The target was a bacterial putative endonuclease containing a URI domain, possibly just one domain of the protein: MHTESYVYLLTNKHNNVLYTGVTHDLIRRVYEHKNKLVAGFTQKYNVDRLVYFEVCSGIVMAIEREKQVKGWS

The starting binder was this antibody Fv: VH: EVQLLESGGGLVQPGGSLRLSCAASGFTIDDHGMAWVRQAPGKGLEWVSLLYVSLGFTYYADSVKGRFTISRDNSKNTLFLQMNRLRVEDTAVYFCVRQRKSSSFGIDLWGRGTLVTVSS VL: DIQMTQSPSTLSASVGDRVTMTCRASQTVYKLLAWYQQKPGKAPKLLIYQASSLQSGIPSRFSGSGSGTEFTLTISSLQPDDVATYYCQQLIGGYTFGLGTKVEIK

This is the structural model for those sequences.
Amino acid sequence: MHTESYVYLLTNKHNNVLYTGVTHDLIRRVYEHKNKLVAGFTQKYNVDRLVYFEVCSGIVMAIEREKQVKGWS
Amino acid sequence: EVQLLESGGGLVQPGGSLRLSCAASGFTIDDHGMAWVRQAPGKGLEWVSLLYVSLGFTYYADSVKGRFTISRDNSKNTLFLQMNRLRVEDTAVYFCVRQRKSSSFGIDLWGRGTLVTVSS
Amino acid sequence: DIQMTQSPSTLSASVGDRVTMTCRASQTVYKLLAWYQQKPGKAPKLLIYQASSLQSGIPSRFSGSGSGTEFTLTISSLQPDDVATYYCQQLIGGYTFGLGTKVEIK
């Protein structure tokens, strides 16, 4: 049972590609990215280095926060 | 009451090793990103290393990667920096620092620093 | 690496002046930018986090603005206690600092 949600940012080893995601289980999700167990952008571009995260109280808050973080640029 | 206290700085020859310690009081380091930031005499700030303590993920500046190791002892609420193969350009005051816990985006607590001098 | 360029390198102003300094990132850092104040012989102190949020205990004459690649720190009415060097830091990756803006009283 997950009571917390996370907004997180991944980058590659050169800090020039950014990915934003949301999860209930940050440790498992980062492990999955590092081991290329998630198909898509991060697998294709080796985007697996956690550089930022934020704890949110529930998934709805995390999704709203993800939109805000993506919209800051 | 909330503070960070660094120790272990000193004079060391090039190629030598030194271990810095940082004792935290008034809060638990597990809940934070903990880091080392250095400042060479008369120069600006340079980030060195970061540990997300509860997650166990570590990051290093390219200038120290392979030579420095960040670690912790949660039972002693203490952060460490093992510095190997020291160079003259590693001479600096080393600050132990805490990043904000939840939604943190900055260093909200700084230690007083410990001076490391690398010279022959 | 994300490079952080601060300007001016030195700023001289009179007590009571509005003081503005800038920080530019070589690529977007979103709002993941912090400002610090450092006085000689002292550890830095956090002023602003998330580009515009004032840290607890910091006087309200300090404010921050910006997002993406352009950021500004403002002191609305410069005080003698504000003589210091000010650093920005990006927090997206590499966690690099700017080289600082030294603020002096005329």
């Amino acid at each position: 049972m997950h009571t917390e949600s996370y907004v997180y940012l991944l980058t590659n080893k050169h800090n020039n590609v950014l990915y934003t995601g949301v999860t209930h289980d940050l440790i498992r999700r980062v492990y999955e990215h590092k081991n290329k167990l998630v198909a898509g952008f991060t697998q294709k571009y080796n985007v697996d280095r956690l550089v930022y995260f934020e704890v949110c109280s529930g998934i709805v808050m995390a999704i709203e926060r993800e939109k805000q973080v993506k919209g800051w640029s | 009451e909330v503070q960070l206290l660094e120790s272990g700085g000193g004079l060391v020859q090039p190629g030598g090793s030194l271990r810095l310690s940082c004792a935290a009081s008034g809060f638990t380091i597990d809940d934070h990103g903990m880091a080392w930031v250095r400042q060479a005499p008369g120069k600006g700030l340079e980030w060195v290393s970061l540990l997300y303590v509860s997650l166990g993920f570590t990051y290093y500046a390219d200038s120290v990667k392979g030579r420095f190791t960040i670690s912790r002892d949660n039972s002693k609420n203490t952060l460490f920096l093992q510095m190997n193969r020291l160079r003259v350009e590693d001479t600096a005051v080393y600050f132990c620092v805490r990043q904000r816990k939840s939604s943190s985006f900055g260093i909200d607590l700084w230690g007083r620093g410990t001076l490391v001098t690398v010279s022959s | 690496d994300i490079q952080m360029t601060q300007s001016p390198s030195t700023l001289s102003a009179s007590v009571g002046d509005r003081v503005t300094m800038t920080c530019r990132a070589s690529q977007t850092v979103y709002k993941l930018l912090a400002w610090y104040q450092q006085k000689p012989g002292k550890a830095p102190k956090l002023l602003i986090y998330q580009a515009s949020s004032l840290q607890s205990g910091i006087p309200s004459r300090f404010s921050g603005s910006g997002s993406g690649t352009e950021f500004t720190l403002t002191i609305s009415s410069l005080q003698p206690d504000d003589v210091a060097t000010y650093y920005c830091q990006q927090l997206i990756g590499g966690y690099t600092f700017g080289l600082g803006t030294k603020v002096e009283i005329k």

The site centred on a target strand running from Arg49 to Val55. Heavy CDR-H2 covered Leu50, Phe53 and the helical Leu26 and Ile27, while CDR-H3 met Tyr52 and Val55. The light chain reached Asn15, Leu18, Tyr52 and Trp72. Numbering is sequential along each chain, and antibody residues are marked heavy or light. Every structure and binding outcome here was computed, and none was measured.

The first mutant was light p.Tyr30Trp, where the tyrosine lay against target Leu18 and Trp72. The predicted effect was neutral for binding, and tyrosine stayed. The indole kept both contacts and reached Ser73, so either aromatic apparently covered this patch.

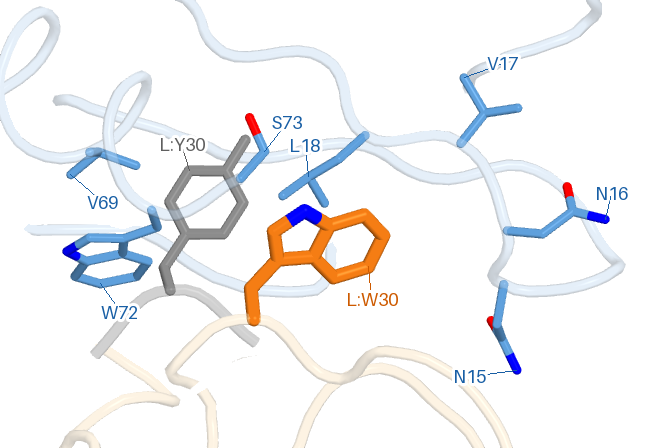
Light p.Tyr30Trp near target Leu18, Trp72 and Ser73, with the old side chain gray, the new one orange and target residues blue. In every panel, a dashed line is a polar contact in that particular model; the text goes by what most predictions agree on, which may be fewer bonds.

Heavy p.Phe57Leu replaced a ring resting on target Val30 and Leu50. It was predicted to preserve affinity and was not adopted. Leucine held only Leu50, suggesting that the Val30 contact counted for little.

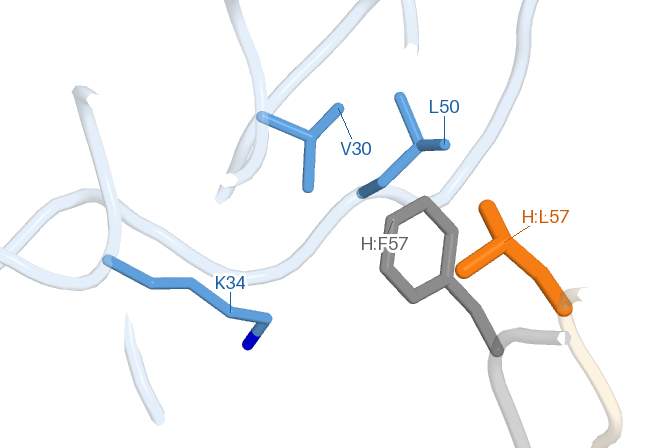
Heavy p.Phe57Leu with target Val30 and Leu50.

Heavy p.Ser104Gly removed a side chain that grazed target Tyr52. The computed binding call was a gain, making this the best design so far. The glycine backbone hydrogen-bonded to Tyr52, and heavy Phe57 picked up target Ile27. Glycine's flexibility probably let the loop settle against the strand.

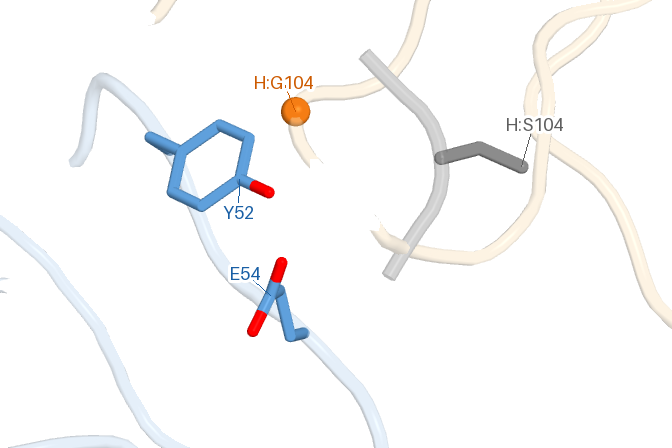
Heavy p.Ser104Gly with target Tyr52 and Glu54.

On this background, light p.Tyr30Trp replaced a tyrosine now touching target Leu18, Val69, Trp72 and Ser73. The modelled effect was neutral, and tyrosine remained. Tryptophan added Leu9, but extra hydrophobic surface here again seemed to buy little.

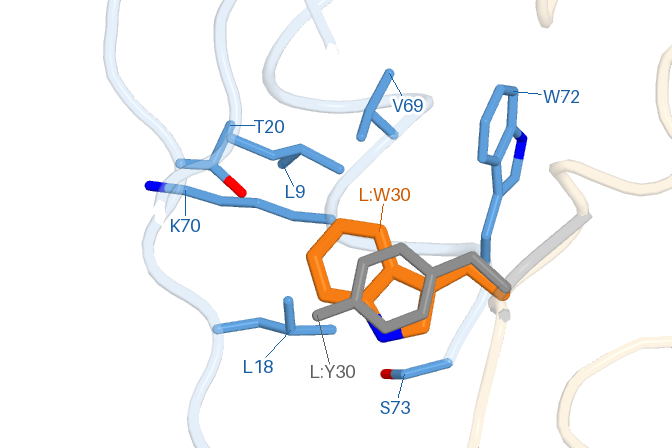
Light p.Tyr30Trp with target Leu9, Leu18, Val69 and Trp72.

Light p.Leu91His changed a CDR-L3 residue that brushed target Val51 and Tyr52. Compared with the best design so far, it was predicted to reduce affinity. Histidine only skimmed Val51, and the pose shifted. Despite new contacts elsewhere, heavy Gly104 lost its hydrogen bond and heavy Phe57 left target Ile27 and Leu50, which may explain the cost.

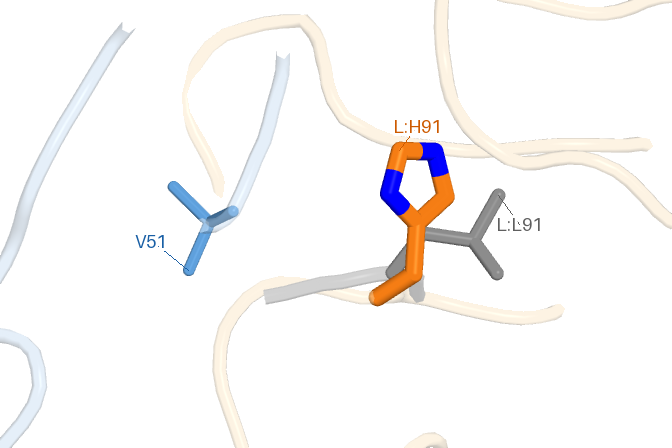
Light p.Leu91His with target Val51.

The next mutant combined heavy p.Gly104Arg with light p.Tyr30Asn/p.Ile92Val/p.Gly93Ser. The two glycines had made backbone hydrogen bonds to target Tyr52 and Val51, respectively, the tyrosine covered the Leu18–Trp72 patch, and the isoleucine touched Leu9, Leu18 and Val51. The predicted call was a large loss. No reliable complex emerged, so no single replacement could be blamed.

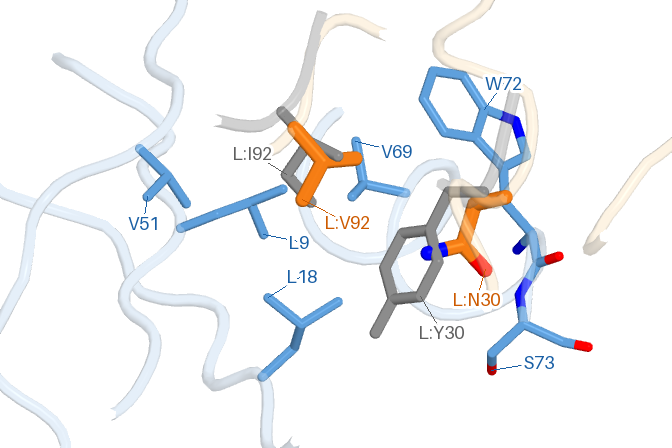
Light p.Tyr30Asn/p.Ile92Val with target Leu9, Leu18, Val51 and Trp72.

Heavy p.Ser103Thr added a methyl group to a residue in marginal contact with target Tyr52, Glu54 and Arg65. The computed effect was unfavorable for binding. Threonine hydrogen-bonded to the Val51 backbone and its neighbours gained contacts, but hydrogen bonds to target Tyr52, Asn15 and Trp72 disappeared elsewhere. The branched side chain may have reseated the loop at their expense.

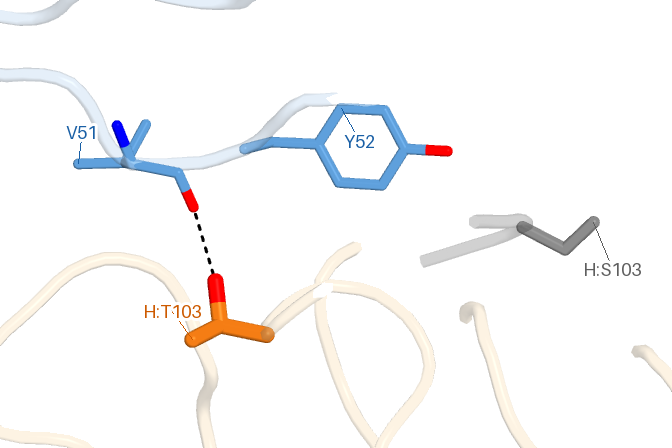
Heavy p.Ser103Thr with target Val51 and Tyr52.

Heavy p.Leu55Asn/p.Phe57Tyr/p.Tyr59Phe came together with light p.Tyr30Val. The leucine and phenylalanine had covered target Tyr6, Leu26, Ile27, Leu50 and Phe53 between them, heavy Tyr59 bonded to the Leu50 backbone, and light Tyr30 lay on its patch. The mutant was predicted to reduce affinity sharply and could not be placed with confidence. Adding polarity against a greasy surface, deleting a bonding hydroxyl and removing a ring could each have contributed.

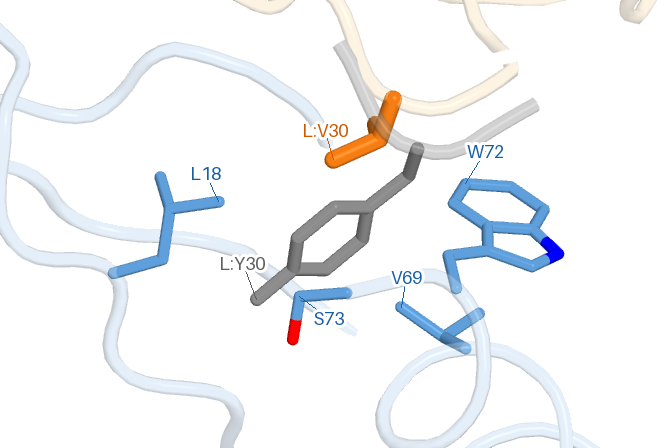
Light p.Tyr30Val with target Leu18, Val69 and Trp72.

Light p.Gln27His replaced a glutamine that leaned on target Asn15 and hydrogen-bonded to its backbone. The modelled call was a gain, and this became the best design so far. Histidine lost the bond but still lay against Asn15, now joined by light Ile2. Snug packing may have mattered more at this loop than a hydrogen bond that water could also supply.

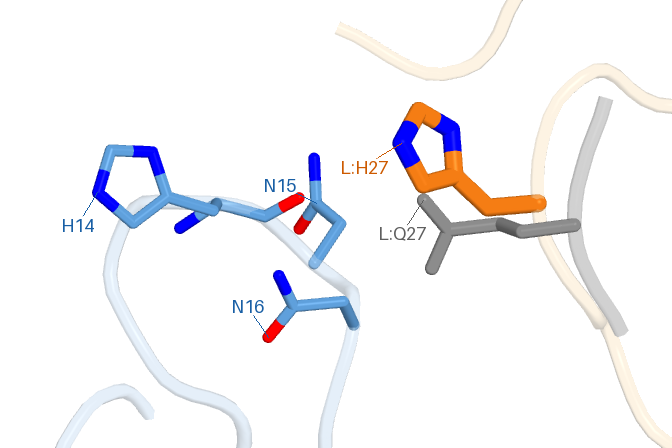
Light p.Gln27His with target His14, Asn15 and Asn16.

Light p.Tyr30Trp/p.Lys31Phe/p.Leu32Val/p.Leu91Asn altered three residues gathered around target Trp72 and one grazing Val51 and Tyr52. The predicted effect was strongly unfavorable. The pose moved: the phenylalanine took over Leu9, Val69 and Trp72, the tryptophan slid toward Asn16, the valine kept only Tyr52, and the asparagine bonded to the Val51 backbone. Heavy Phe57 lost its hydrophobic contacts, so remodelling the light side may have pulled CDR-H2 out of place.

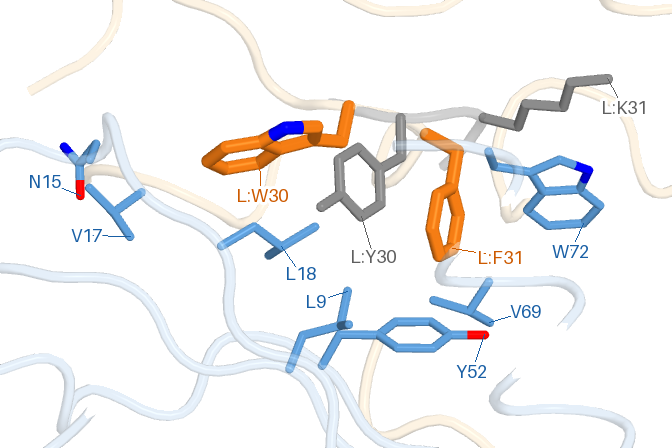
Light p.Tyr30Trp/p.Lys31Phe with target Leu9, Leu18, Tyr52 and Trp72.

Heavy p.Ser103Asp was paired with light p.Tyr30Pro/p.Leu32Gly/p.Gly93Pro. The serine had sat loosely by target Tyr52, Glu54 and Arg65, the tyrosine and leucine flanked Trp72, and the glycine paired with the Val51 backbone. Affinity was predicted to fall steeply, and no trustworthy pose was found. Two hydrophobic side chains were gone and proline cannot donate a backbone hydrogen bond, though these effects could not be separated.

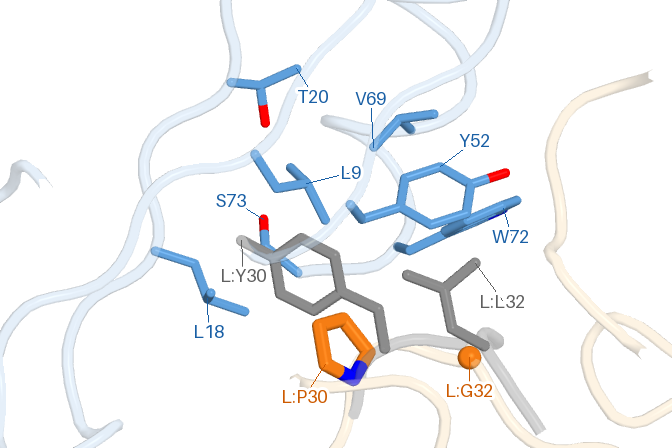
Light p.Tyr30Pro/p.Leu32Gly with target Leu18, Tyr52 and Trp72.

Another mutant joined heavy p.Tyr52Asn/p.Phe105Val to light p.Lys31Val/p.Gly93Leu. Both heavy rings had touched target Phe53, the phenylalanine also met target Tyr52, the lysine lay on Trp72, and the glycine bonded to Val51. The computed call was a large loss, with no dependable model of the complex. Stripping both rings from the strand's aromatic residues was one possible cause.

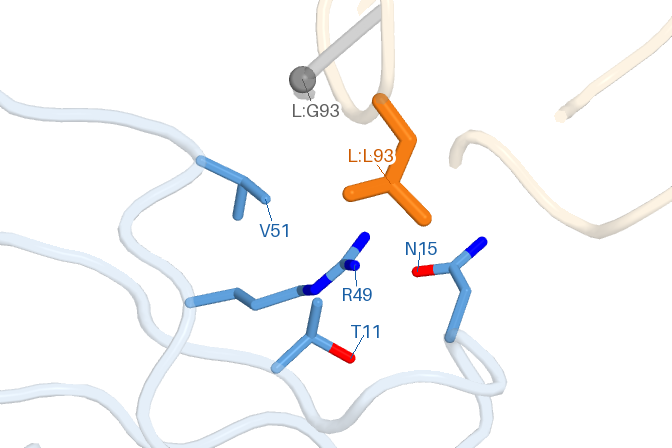
Light p.Gly93Leu with target Asn15, Arg49 and Val51.

Heavy p.Gly104Trp put a large ring where the backbone had bonded to target Tyr52. The modelled effect was strongly unfavorable. The indole contacted Tyr52 and Phe53, but the hydrogen bond vanished and heavy Phe105 came off Phe53. With these neighbours, the indole seemed to compete for space.

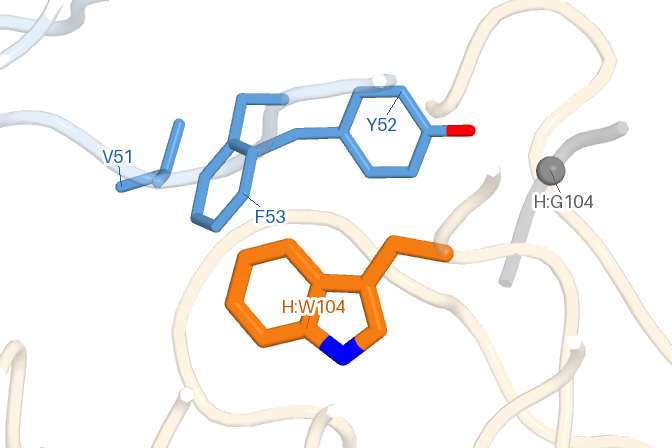
Heavy p.Gly104Trp with target Val51, Tyr52 and Phe53.

Light p.Leu91His was then tried alongside light His27, with the leucine still just touching target Val51 and Tyr52. It was predicted to reduce affinity. Histidine settled on Tyr52, but light Ile2 lost target Asn15 and light Tyr30 lost Leu9 and Val69. Lacking a hydrogen-bond partner, the imidazole apparently offered too little in return.

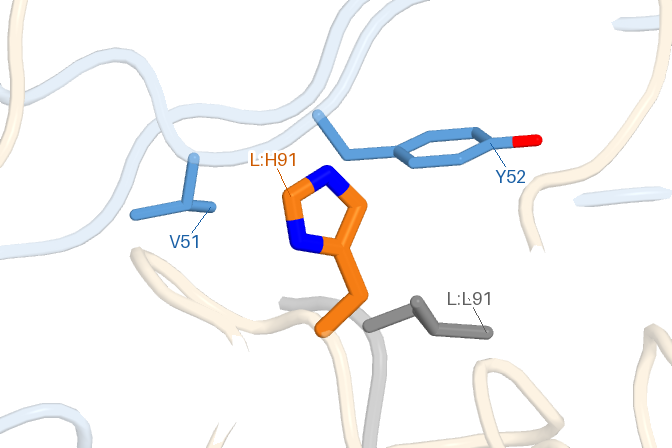
Light p.Leu91His with target Val51 and Tyr52.

Heavy p.Ser102Ala removed the hydroxyl from a residue at the edge of target Glu54. The predicted call was a loss. Alanine made only glancing contact with Phe53 and Val55, which did not explain the result.

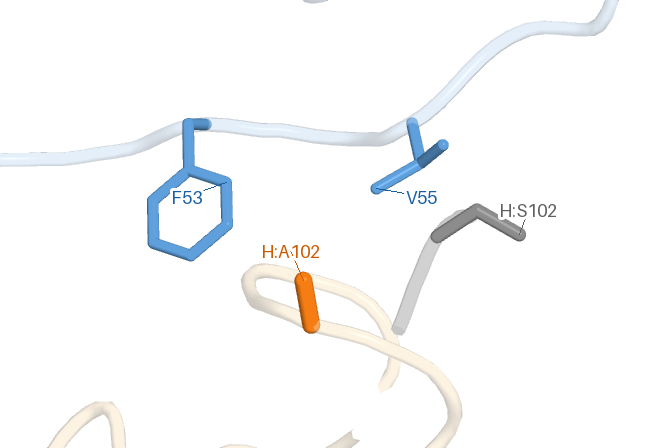
Heavy p.Ser102Ala with target Phe53 and Val55.

Heavy p.Gly104Tyr again replaced the glycine bonded to target Tyr52. The computed effect was strongly unfavorable. The ring scarcely met Tyr52 and Arg65, and although heavy Tyr59 gained Leu50, both the glycine's bond and that between light Gly93 and target Val51 were lost. The added bulk probably pushed both CDR3 loops off the strand.

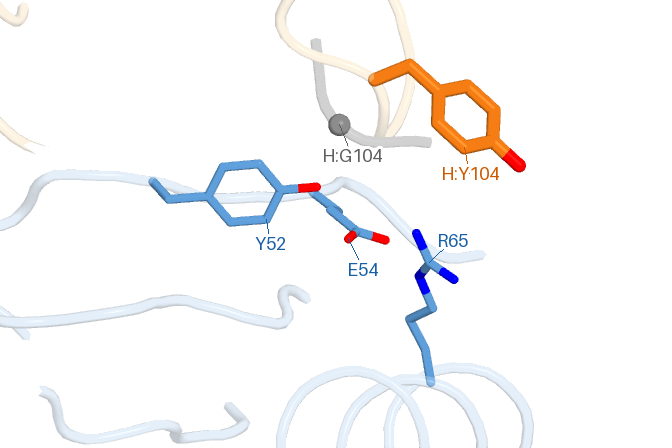
Heavy p.Gly104Tyr with target Tyr52, Glu54 and Arg65.

Heavy p.Gly104Thr placed a smaller, branched side chain at the same Tyr52 contact. It was predicted to reduce affinity greatly. Threonine rested on Tyr52 and heavy Phe57 gained target Val30, but the same two hydrogen bonds went, as did the contact of heavy Phe105 with target Phe53. This arrangement of the loops seemed to leave little room for any side chain here.

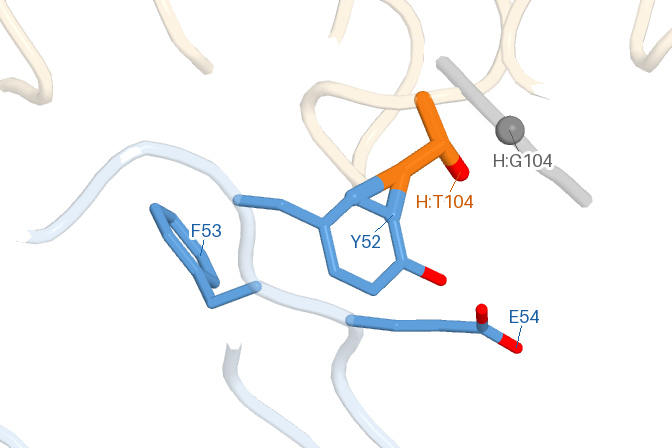
Heavy p.Gly104Thr with target Tyr52, Phe53 and Glu54.

Heavy p.Gly104Trp/p.Phe105Leu was combined with light p.Leu91His/p.Gly93Asp. The glycines had bonded to target Tyr52 and Val51, the phenylalanine covered Tyr52 and Phe53, and the leucine brushed Val51 and Tyr52. The modelled call was a gain, and all four replacements were kept. In a shifted pose, the tryptophan stretched along target Leu50 to Phe53 and paired with the Phe53 backbone, while the new leucine held Tyr52. The histidine bonded to the Val51 backbone, and the aspartate formed a salt bridge with Arg49 and a hydrogen bond with Asn15. Heavy Ser102 also paired with target Val55, although CDR-H2 let go of Ile27. Since the tryptophan and histidine had each scored as losses alone, the benefit evidently depended on context. Perhaps the smaller neighbour made room for the indole while the aspartate anchored the new pose.

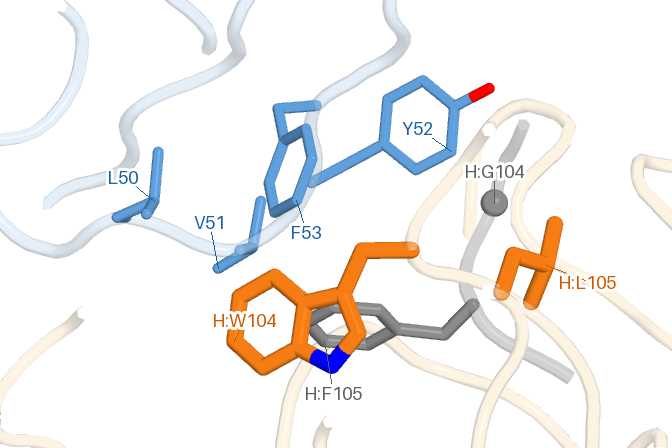
Heavy p.Gly104Trp/p.Phe105Leu with target Leu50, Val51, Tyr52 and Phe53.

That mutant was the best overall, with a confidently modelled interface and far better predicted binding than the start. It carried heavy p.Ser104Trp/p.Phe105Leu and light p.Gln27His/p.Leu91His/p.Gly93Asp: VH: EVQLLESGGGLVQPGGSLRLSCAASGFTIDDHGMAWVRQAPGKGLEWVSLLYVSLGFTYYADSVKGRFTISRDNSKNTLFLQMNRLRVEDTAVYFCVRQRKSSWLGIDLWGRGTLVTVSS VL: DIQMTQSPSTLSASVGDRVTMTCRASHTVYKLLAWYQQKPGKAPKLLIYQASSLQSGIPSRFSGSGSGTEFTLTISSLQPDDVATYYCQQHIDGYTFGLGTKVEIK

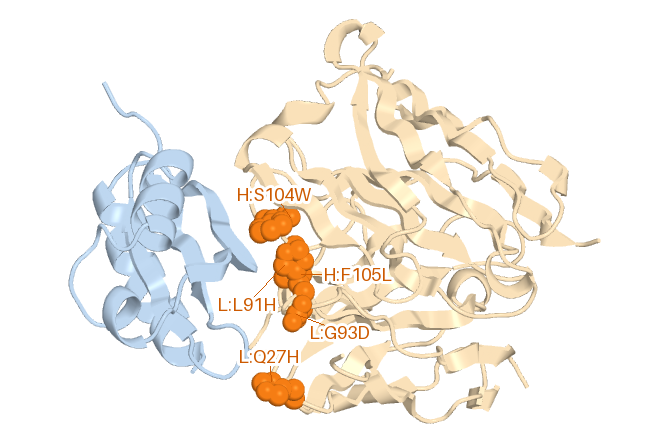
The final complex, with the target pale blue, the antibody pale orange and side chains that differ from the start as orange spheres.

The predictions favored a binder that gripped the target's Arg49–Val55 strand through both its backbone and its side chains. In the best model, heavy Ser102, heavy Trp104 and light His91 supplied backbone-directed hydrogen bonds, and light Asp93 offered an acid to target Arg49. Heavy Tyr52, Leu55, Trp104 and Leu105 provided hydrophobic cover for target Leu50, Tyr52 and Phe53, while light Gln50 bonded to target Tyr52, Glu54 and Arg65. Around target Trp72, an aromatic at light 30 worked with light Lys31 and Leu32, and target Asn15 preferred histidine to glutamine at light 27.

Heavy 104 suited glycine in the earlier pose, and tryptophan only in company with heavy Leu105, light His91 and light Asp93. The predictions argued against enlarging heavy 104 or introducing light His91 alone, against alanine at heavy 102 or threonine at heavy 103, and against stripping several hydrophobic contacts at once.